Designing a nanobody against a HicB-domain antitoxin from Sutterella

The target is a HicB domain protein from Sutterella, the antitoxin component of a toxin-antitoxin system; the sequence used here may be only one domain of it. The binder is a nanobody, a single antibody domain that contacts its target mainly through three variable loops, CDR1, CDR2 and CDR3. Both chains are numbered sequentially from their first residue.

Target sequence: MFAYRVGFPGWKIAARLGLPLKIRVFVVYDEESKMLVAECNDFQPYLGIVTEGETFEELQKKVEECCELAMEEAFKTATINQSIRPNMTLVAALP

Starting nanobody sequence: EVQLVESGGGVVQPGGSLRLSCVASRITDDLELMAWYRQTPGNQRDWLATIMRSGSTNYADSVKGRFTVSRDNAKNTVYLQMNSLRPEDTALYYCRDFRHGYWGQGTLVTVSS

A model of the two together, with the target as the first chain:
Amino acid sequence: MFAYRVGFPGWKIAARLGLPLKIRVFVVYDEESKMLVAECNDFQPYLGIVTEGETFEELQKKVEECCELAMEEAFKTATINQSIRPNMTLVAALP
Amino acid sequence: EVQLVESGGGVVQPGGSLRLSCVASRITDDLELMAWYRQTPGNQRDWLATIMRSGSTNYADSVKGRFTVSRDNAKNTVYLQMNSLRPEDTALYYCRDFRHGYWGQGTLVTVSS
């Protein structure tokens, strides 16, 4: 299924046209805290995302919440009803 | 209800440093996600840095290595340490609480050559 990458030129137009959006999320596991930490910078300059969760399921929900905040900032409204499909990439655990 | 107050802005020479503070004035055990933004006249606010309650951070490329965000949860305060300031850093600086959707009123930073 095709989805338009957030941050690619024209992504806000694609969102208004109803195309599904995708983001790149980088995840590392912090052994000391036992937490997965996610970052996403695709929404610059509106918001750089960082969040954490104990499980991938919790992390995914928190990433989706942060994406809603970033979409509200990007469009200055909560009325954009857009599906975002996170493409989560696990980066090697912190040394 | 949470109110955010930024402070620490002022006039500084290029290459100088400033430390901004953002204080939450009410109970906010949920200051989980805080960010700093800046705005110049006629432009939108630009994201600079994000910090979680846990201390995890993310930075815009334009300030990475020069700006450091930190927090003191006991004081409900978030800081922005700005080093190696340049004239293009002149702006009104805002903090934001994402969970409650609040903005501060801003503190002005002027970097004058």

The structures described here, and the verdicts on them, were computed; nobody measured binding, and whether any of these designs binds is unknown.

The site on the target combines a strand running from Gly48 to Glu52, neighbouring strand residues such as Val37 and Glu39, the loop from Gln44 to Leu47, and a helical face carrying Lys62, Glu65, Leu69 and Glu73. It is a mixed surface, with greasy patches at Val37, Val50 and Leu47 set among acidic side chains. In the starting model, CDR2 of the nanobody lay along the strand. Its Thr50 and Met52 packed against Val50, its Ser54 hydrogen-bonded to Glu52, and its Asn58 hydrogen-bonded to Asn41 and to the backbone of Ile49. From CDR3, Arg96 formed a salt bridge with the target's Glu73, while Phe98 packed on Leu47 and Leu69. Two framework residues, Tyr37 and Trp47, covered the loop around Tyr46. Each step below was judged against the working design, meaning the best one found up to that point.

The first step combined two mutations, Asn58Tyr/Arg99Leu, and the modelled interface deteriorated greatly, so the starting design remained the working design. Asn58, near the end of CDR2, had hydrogen-bonded to Asn41 and the backbone of Ile49; Arg99, in CDR3, had no steady partner. The model could not place the double mutant reliably, so its new contacts cannot be read. Tyrosine is much bulkier than asparagine and may not have fitted that spot, but the two changes were not separated.

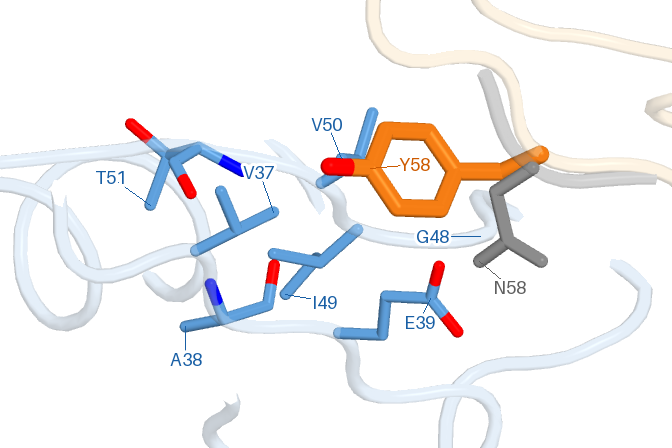
Asn58Tyr laid onto the earlier design's pose, with the old side chain in gray, the new one in orange and target residues Val37, Ala38, Glu39, Gly48, Ile49, Val50 and Thr51 in blue. Dashes in these pictures mark polar contacts in a single prediction; the text goes by what most predictions agree on, which may be fewer bonds.

Phe98Leu was the second step, and with it the modelled interface deteriorated plainly; the mutation was dropped. Phe98 of CDR3 had packed on both Leu47 and Leu69 of the target, whereas Leu98 kept only Leu47. Nearby, Tyr37 lost its hydrogen bond to the backbone of Tyr46. A likely reason is that the smaller, non-aromatic side chain covered less of the greasy surface.

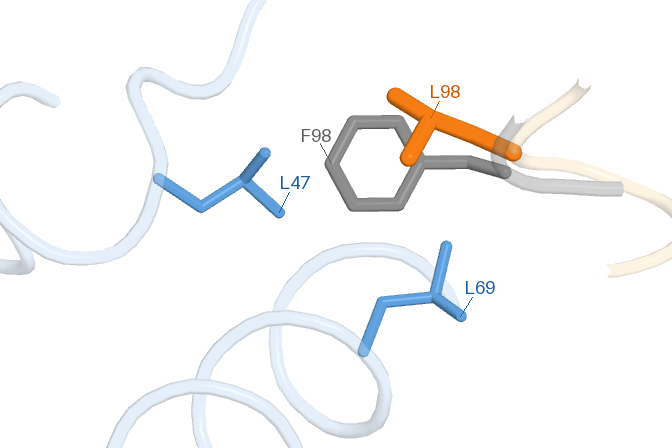
Phe98Leu beside target residues Leu47 and Leu69.

In the third step the mutation was Ser56Tyr, and the modelled interface improved greatly, making this the new working design. Residue 56 is in CDR2, where the small serine had made only slight contact with Val37, Val50 and Glu52. Tyr56 hydrogen-bonded to Asp30 and Ser33 and packed on Asp30, Val37 and Glu52. Tyrosine probably suited the place because it offers both a broad ring and a polar hydroxyl, matching a surface that is part greasy, part polar.

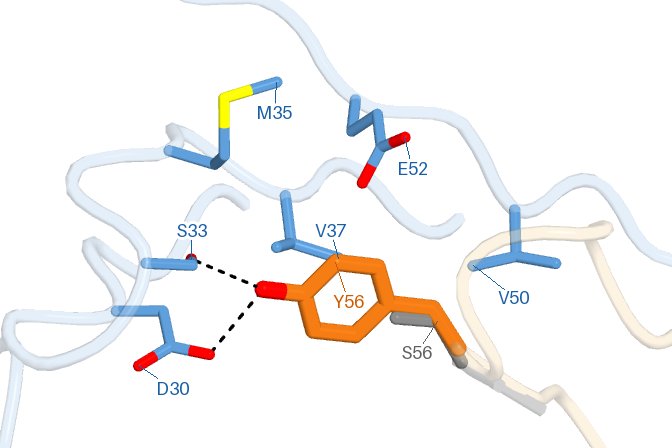
Ser56Tyr beside target residues Asp30, Ser33, Met35, Val37, Val50 and Glu52.

The fourth step paired Asn58Arg/Arg96His. The modelled interface deteriorated greatly, and Tyr56 was carried on without either change. In the working design, Asn58 now also packed on Glu39 and Val50, alongside its hydrogen bonds, and Arg96 held its salt bridge with Glu73. Neither new residue could be placed with confidence. Histidine is a weaker partner for an acid than arginine because it is often uncharged, but the loss cannot be assigned to one site.

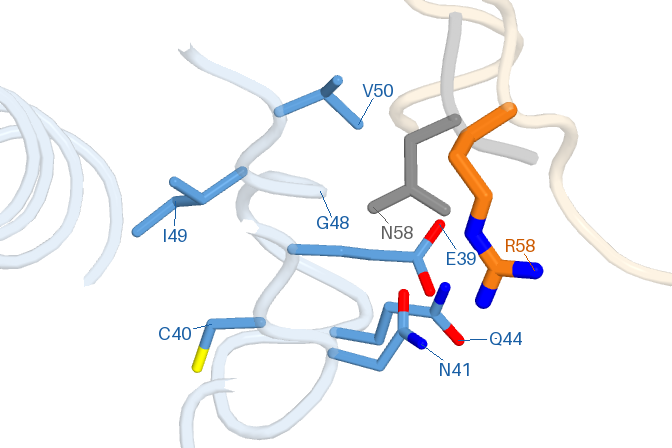
Asn58Arg beside target residues Glu39, Cys40, Asn41, Gln44, Gly48, Ile49 and Val50.

With Phe98Leu, tried again now that Tyr56 was present, the modelled interface deteriorated greatly, and Phe98 was kept. The leucine still packed on Leu47, as the phenylalanine had. Around it, Glu32 of CDR1 gained a salt bridge with the target's Lys62, but Tyr37 again lost its hydrogen bond to the backbone of Tyr46 and Trp47 no longer packed on Asn41. These mixed changes do not account for so large a drop.

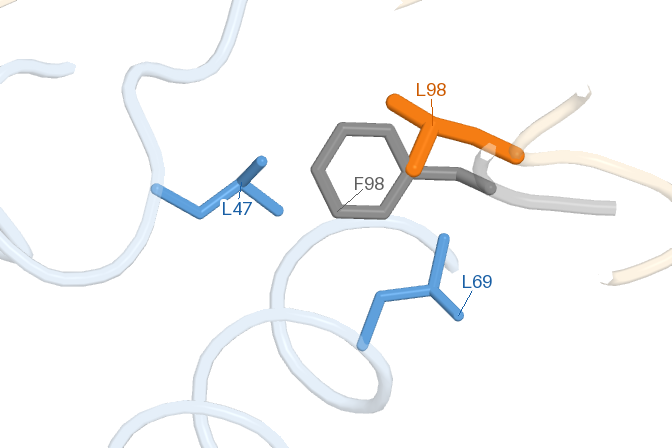
Phe98Leu, in the design carrying Tyr56, beside target residues Leu47 and Leu69.

Tyr56Ala came next, and the modelled interface deteriorated greatly, so Tyr56 stayed. The alanine only grazed Val50 and Glu52; the hydrogen bonds to Asp30 and Ser33 were gone, along with the packing on Asp30 and Val37. Because this was a single mutation, it ties the predicted benefit to the tyrosine side chain, whose ring and hydroxyl alanine cannot replace.

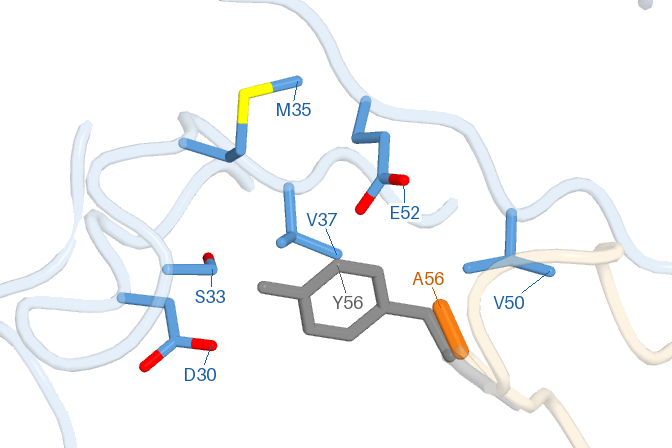
Tyr56Ala beside target residues Asp30, Ser33, Met35, Val37, Val50 and Glu52.

The seventh step, Asn58Trp/Arg96Asn, again changed CDR2 and CDR3 together. The modelled interface deteriorated greatly, and both original residues were retained. No dependable placement emerged for either replacement. What was at stake is clearer: the hydrogen bonds of Asn58 to Asn41 and the Ile49 backbone, and the salt bridge from Arg96 to Glu73. Asparagine has no charge with which to rebuild that bridge, though the pair leaves each mutation's share unknown.

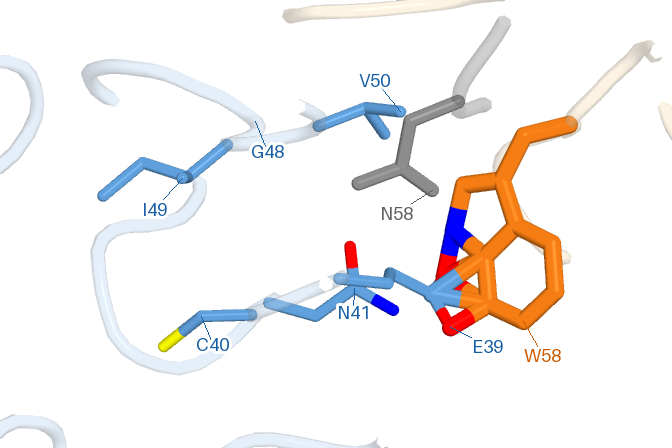
Asn58Trp beside target residues Glu39, Cys40, Asn41, Gly48, Ile49 and Val50.

Leu33Phe/Ser54Ile followed, and here too the modelled interface deteriorated greatly; neither mutation was kept. Leu33, in CDR1, had lightly touched Val50 and Leu69, while Phe33 packed on Thr51. In CDR2, Ser54 had hydrogen-bonded to Glu52, and Ile54 made only faint contact with Ser33, Val37 and Glu52 of the target. Isoleucine has no polar group to offer an acid, which may be part of the cost, but the two changes came together.

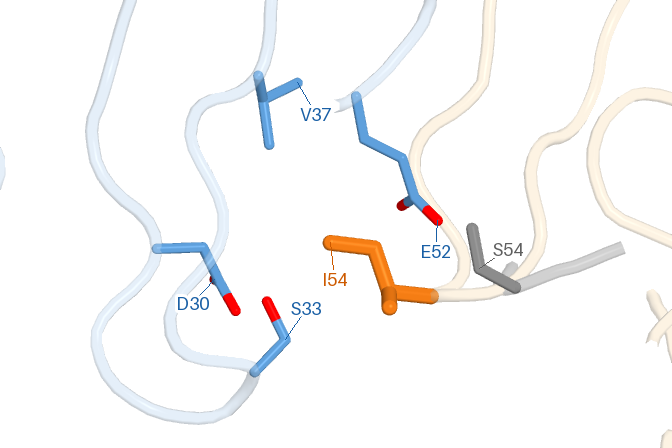
Ser54Ile beside target residues Asp30, Ser33, Val37 and Glu52.

For Met52Pro, a single mutation in the middle of CDR2, the modelled interface deteriorated greatly, and the methionine remained. Met52 had packed on Val50, Thr51 and Glu52; Pro52 kept Val50 and Glu52 but lost Thr51. Tyr37 also lost its hydrogen bond to the Tyr46 backbone. Proline is rigid and restricts the backbone, so it may have disturbed a loop that lies close along the target strand.

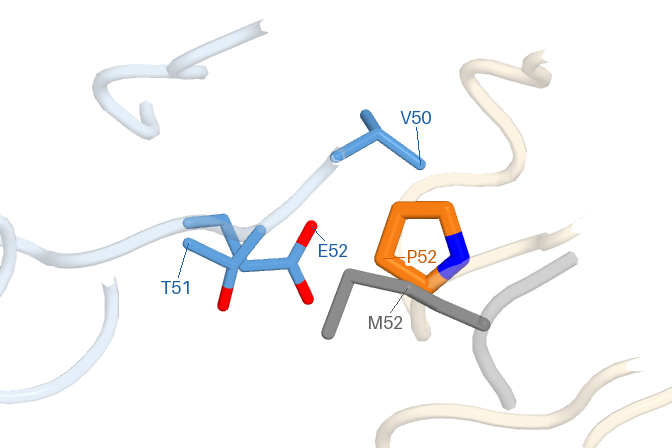
Met52Pro beside target residues Val50, Thr51 and Glu52.

Asp30Ser, in CDR1, left the modelled interface essentially unchanged, and the working design was not altered. Neither the aspartate nor the serine had a steady contact with the target. The simplest reading is that this position lies outside the interface, so exchanging a charged side chain for a small polar one made little difference there.

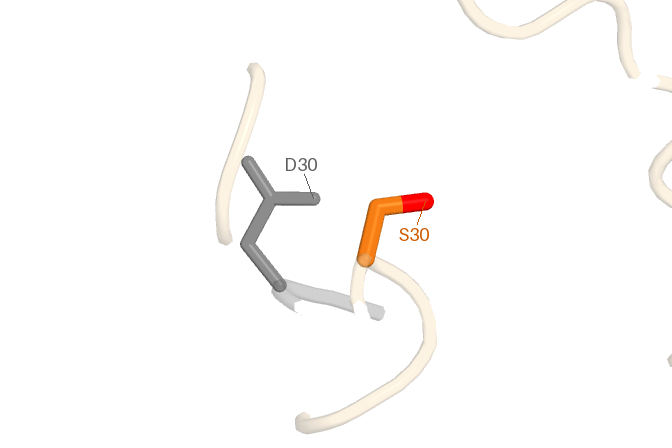
Asp30Ser, with no target residue close enough to be drawn.

Under Ser54Phe the modelled interface deteriorated plainly, and Ser54 stayed. The serine's hydrogen bond to the target's Glu52 disappeared, and the phenylalanine packed on Met35 and Glu52 instead. Trp47 also let go of Asn41. An aromatic ring can cover Met35, but it cannot satisfy a charged carboxylate, and the trade appears to have been unfavourable.

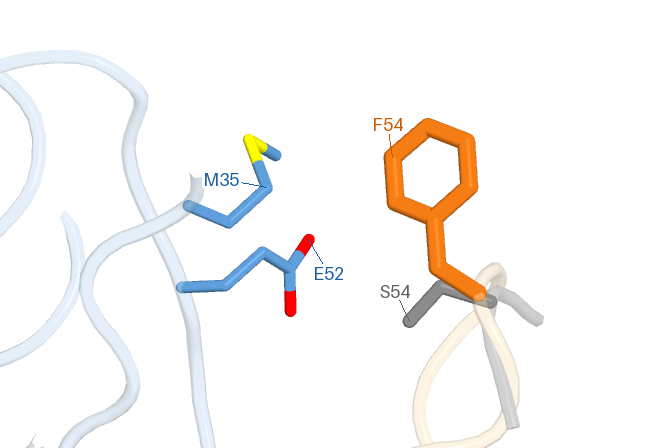
Ser54Phe beside target residues Met35 and Glu52.

Asn58Phe tested position 58 by itself, and the modelled interface deteriorated greatly; the asparagine was kept. This time the new side chain was placed, and it packed widely, on Glu39, Cys40, Asn41, Gly48, Ile49 and Val50. Yet both hydrogen bonds of Asn58 were lost, as was the one from Thr50 to the Gly48 backbone. More packing evidently did not compensate, probably because phenylalanine left polar partners unsatisfied.

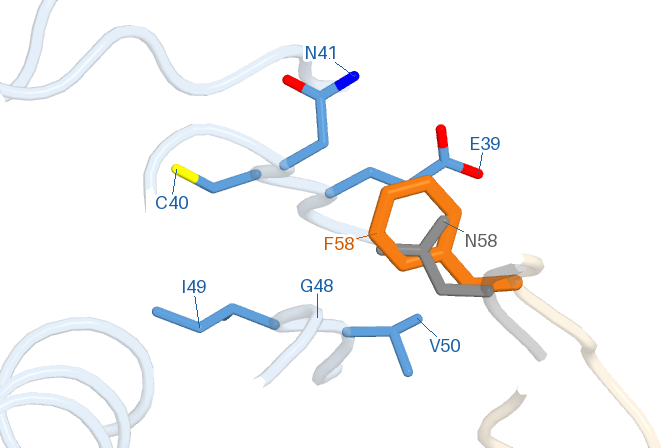
Asn58Phe beside target residues Glu39, Cys40, Asn41, Gly48, Ile49 and Val50.

Leu33Ala trimmed the CDR1 side chain, and the modelled interface deteriorated greatly, so Leu33 remained. The leucine had only lightly touched Val50 and Leu69, and the alanine had no steady target contact; Trp47 lost its packing on Asn41. Lost greasy bulk is a plausible contributor, but such modest contacts do not fully explain the size of the fall.

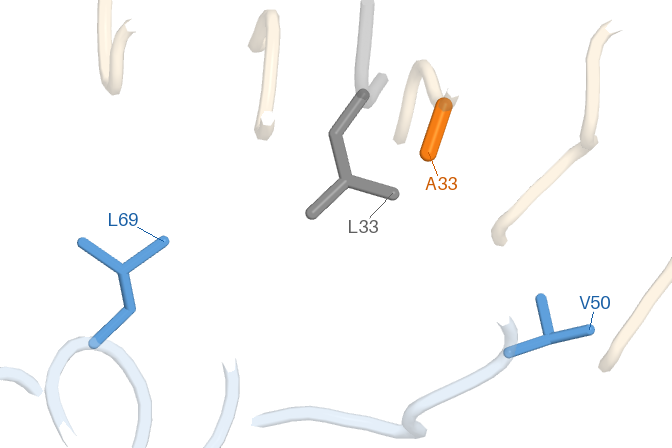
Leu33Ala beside target residues Val50 and Leu69.

The pair Met52Leu/Arg96Met was tried next. The modelled interface deteriorated plainly, and neither mutation was carried forward. Leu52 packed on Val50, Thr51 and Glu52 just as Met52 had, whereas Met96 lost the salt bridge to Glu73 and found no steady contact. The uncharged methionine is therefore the likelier source of the loss, although the pair does not prove it.

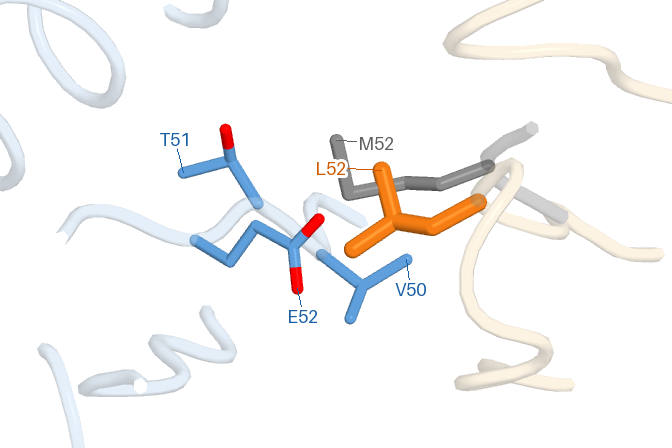
Met52Leu beside target residues Val50, Thr51 and Glu52.

Met52Leu returned in the double mutation Met52Leu/Asn58Glu, and the modelled interface deteriorated greatly; Met52 and Asn58 both stayed. The model gave no trustworthy position for either new side chain. A glutamate at 58 would bring negative charge close to the target's Glu39, which Asn58 had packed against, so repulsion is a reasonable suspicion, no more than that.

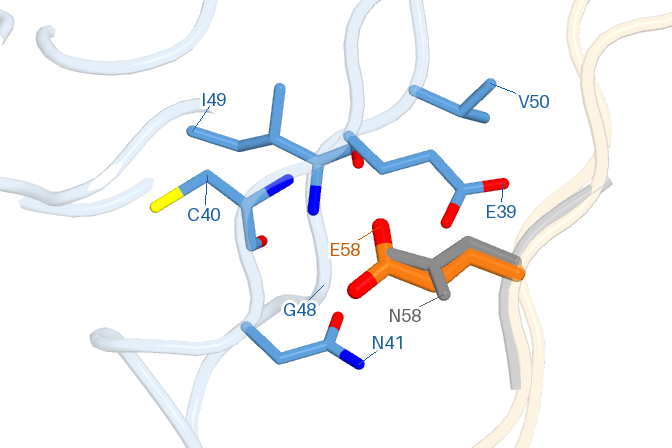
Asn58Glu laid onto the earlier design's pose, beside target residues Glu39, Cys40, Asn41, Gly48, Ile49 and Val50.

Two CDR2 positions changed in the step Tyr56Trp/Asn58Asp, and the modelled interface deteriorated greatly, leaving the working design as it was. Neither replacement was placed reliably, so the fate of Tyr56's contacts with Asp30 and Ser33, and of Asn58's hydrogen bonds, is unclear. Aspartate is nearly the same size as asparagine but negatively charged, again near Glu39. This pair alone cannot say which mutation did the damage.

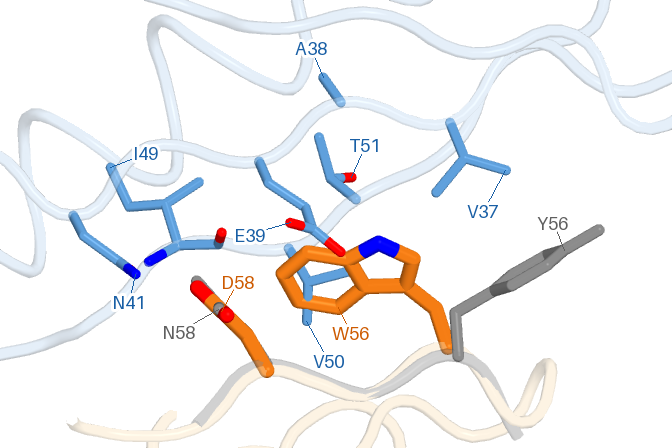
Tyr56Trp/Asn58Asp laid onto the earlier design's pose, beside target residues Val37, Ala38, Glu39, Asn41, Ile49, Val50 and Thr51.

Met52Thr/Phe98Leu joined a new CDR2 mutation to one already seen in CDR3, and the modelled interface improved plainly; both changes entered the working design. Thr52 kept the packing on Val50, Thr51 and Glu52 and added a hydrogen bond to Glu52, while Leu98 merely brushed Leu47 and Leu69. Glu32 gained a salt bridge with Lys62. Since Phe98Leu alone had been harmful in this same background, Thr52 apparently more than made up for it, perhaps because its hydroxyl suits the acidic Glu52. Thr52 with Phe98 was not tried.

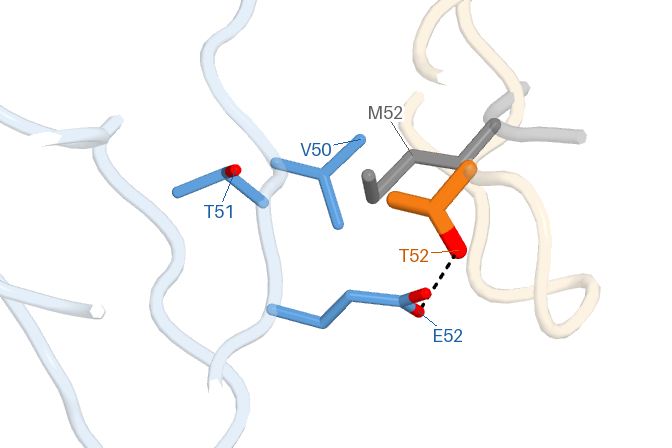
Met52Thr beside target residues Val50, Thr51 and Glu52.

Tyr56Trp, now by itself, left the modelled interface about where it was, and Tyr56 was retained. Trp56 packed on Val28, Asp30 and Val37 and kept a hydrogen bond to Asp30, but lost the one to Ser33 and the packing on Glu52. Tryptophan is also a large aromatic residue with a polar group, which would explain why it could stand in for tyrosine here.

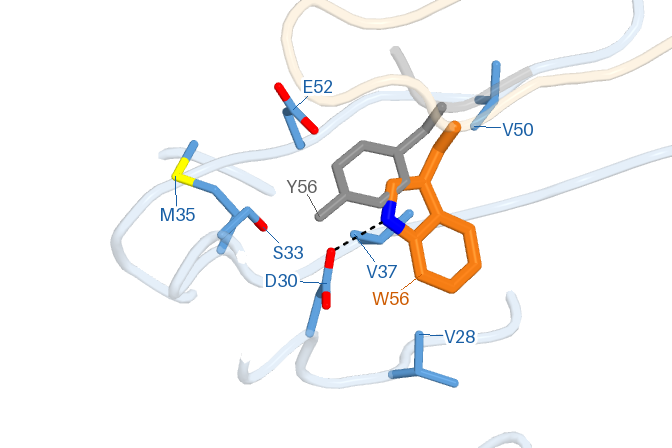
Tyr56Trp beside target residues Val28, Asp30, Ser33, Met35, Val37, Val50 and Glu52.

The best design overall was therefore the one carrying Ser56Tyr, Met52Thr and Phe98Leu, with a modelled interface greatly improved over the start.

Final nanobody sequence: EVQLVESGGGVVQPGGSLRLSCVASRITDDLELMAWYRQTPGNQRDWLATITRSGYTNYADSVKGRFTVSRDNAKNTVYLQMNSLRPEDTALYYCRDLRHGYWGQGTLVTVSS

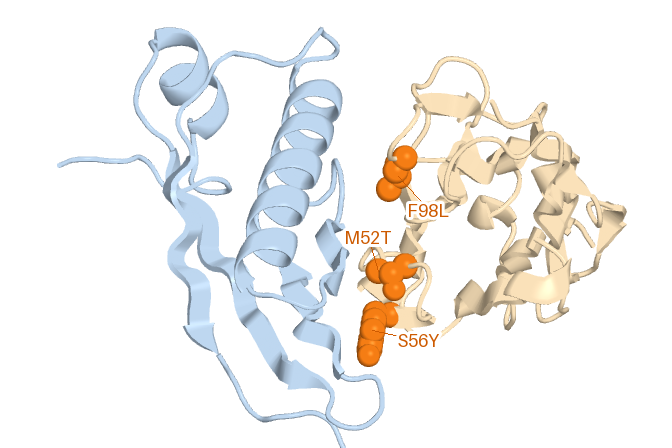
The whole final complex, with the target in pale blue, the binder in pale orange and the side chains that differ from the start as orange spheres.

What the predictions favor against this target is a CDR2 that lies along the Gly48 to Glu52 strand and meets its polar groups as well as its greasy ones. Position 56 wants a large aromatic side chain with a polar group: tyrosine gave a large predicted gain over serine, alanine lost it, and tryptophan alone roughly matched it. Position 58 wants asparagine. Every replacement there went with a large predicted loss, whether aromatic, positive or negative, and although most came with a second mutation, phenylalanine failed alone despite packing widely. Keeping the hydrogen bonds to Asn41 and the Ile49 backbone looks more valuable than adding bulk.

Facing the target's Glu52, small hydroxyl side chains look best. Ser54 should stay, since phenylalanine was worse alone and isoleucine was worse in a pair. At position 52, threonine is favored, at least alongside Leu98, while proline should be avoided; leucine appeared only in losing pairs and remains unsettled.

On the CDR3 side, an arginine at 96 suits the acidic Glu73. Its replacements all came with other mutations, so that advice is sensible but not isolated. In the final model Arg99 also formed a salt bridge, with Glu65, though its one replacement was likewise part of a pair. Position 98 depends on its surroundings: leucine was harmful twice without Thr52, yet belongs to the best design with it, and phenylalanine beside Thr52 is an open question. In CDR1, Leu33 is worth keeping, as trimming it to alanine was costly, whereas position 30 seems free to vary. In general, the predictions warn against trading a hydrogen bond for greasy bulk along this strand, and chemistry advises caution in placing negative charge near Glu39.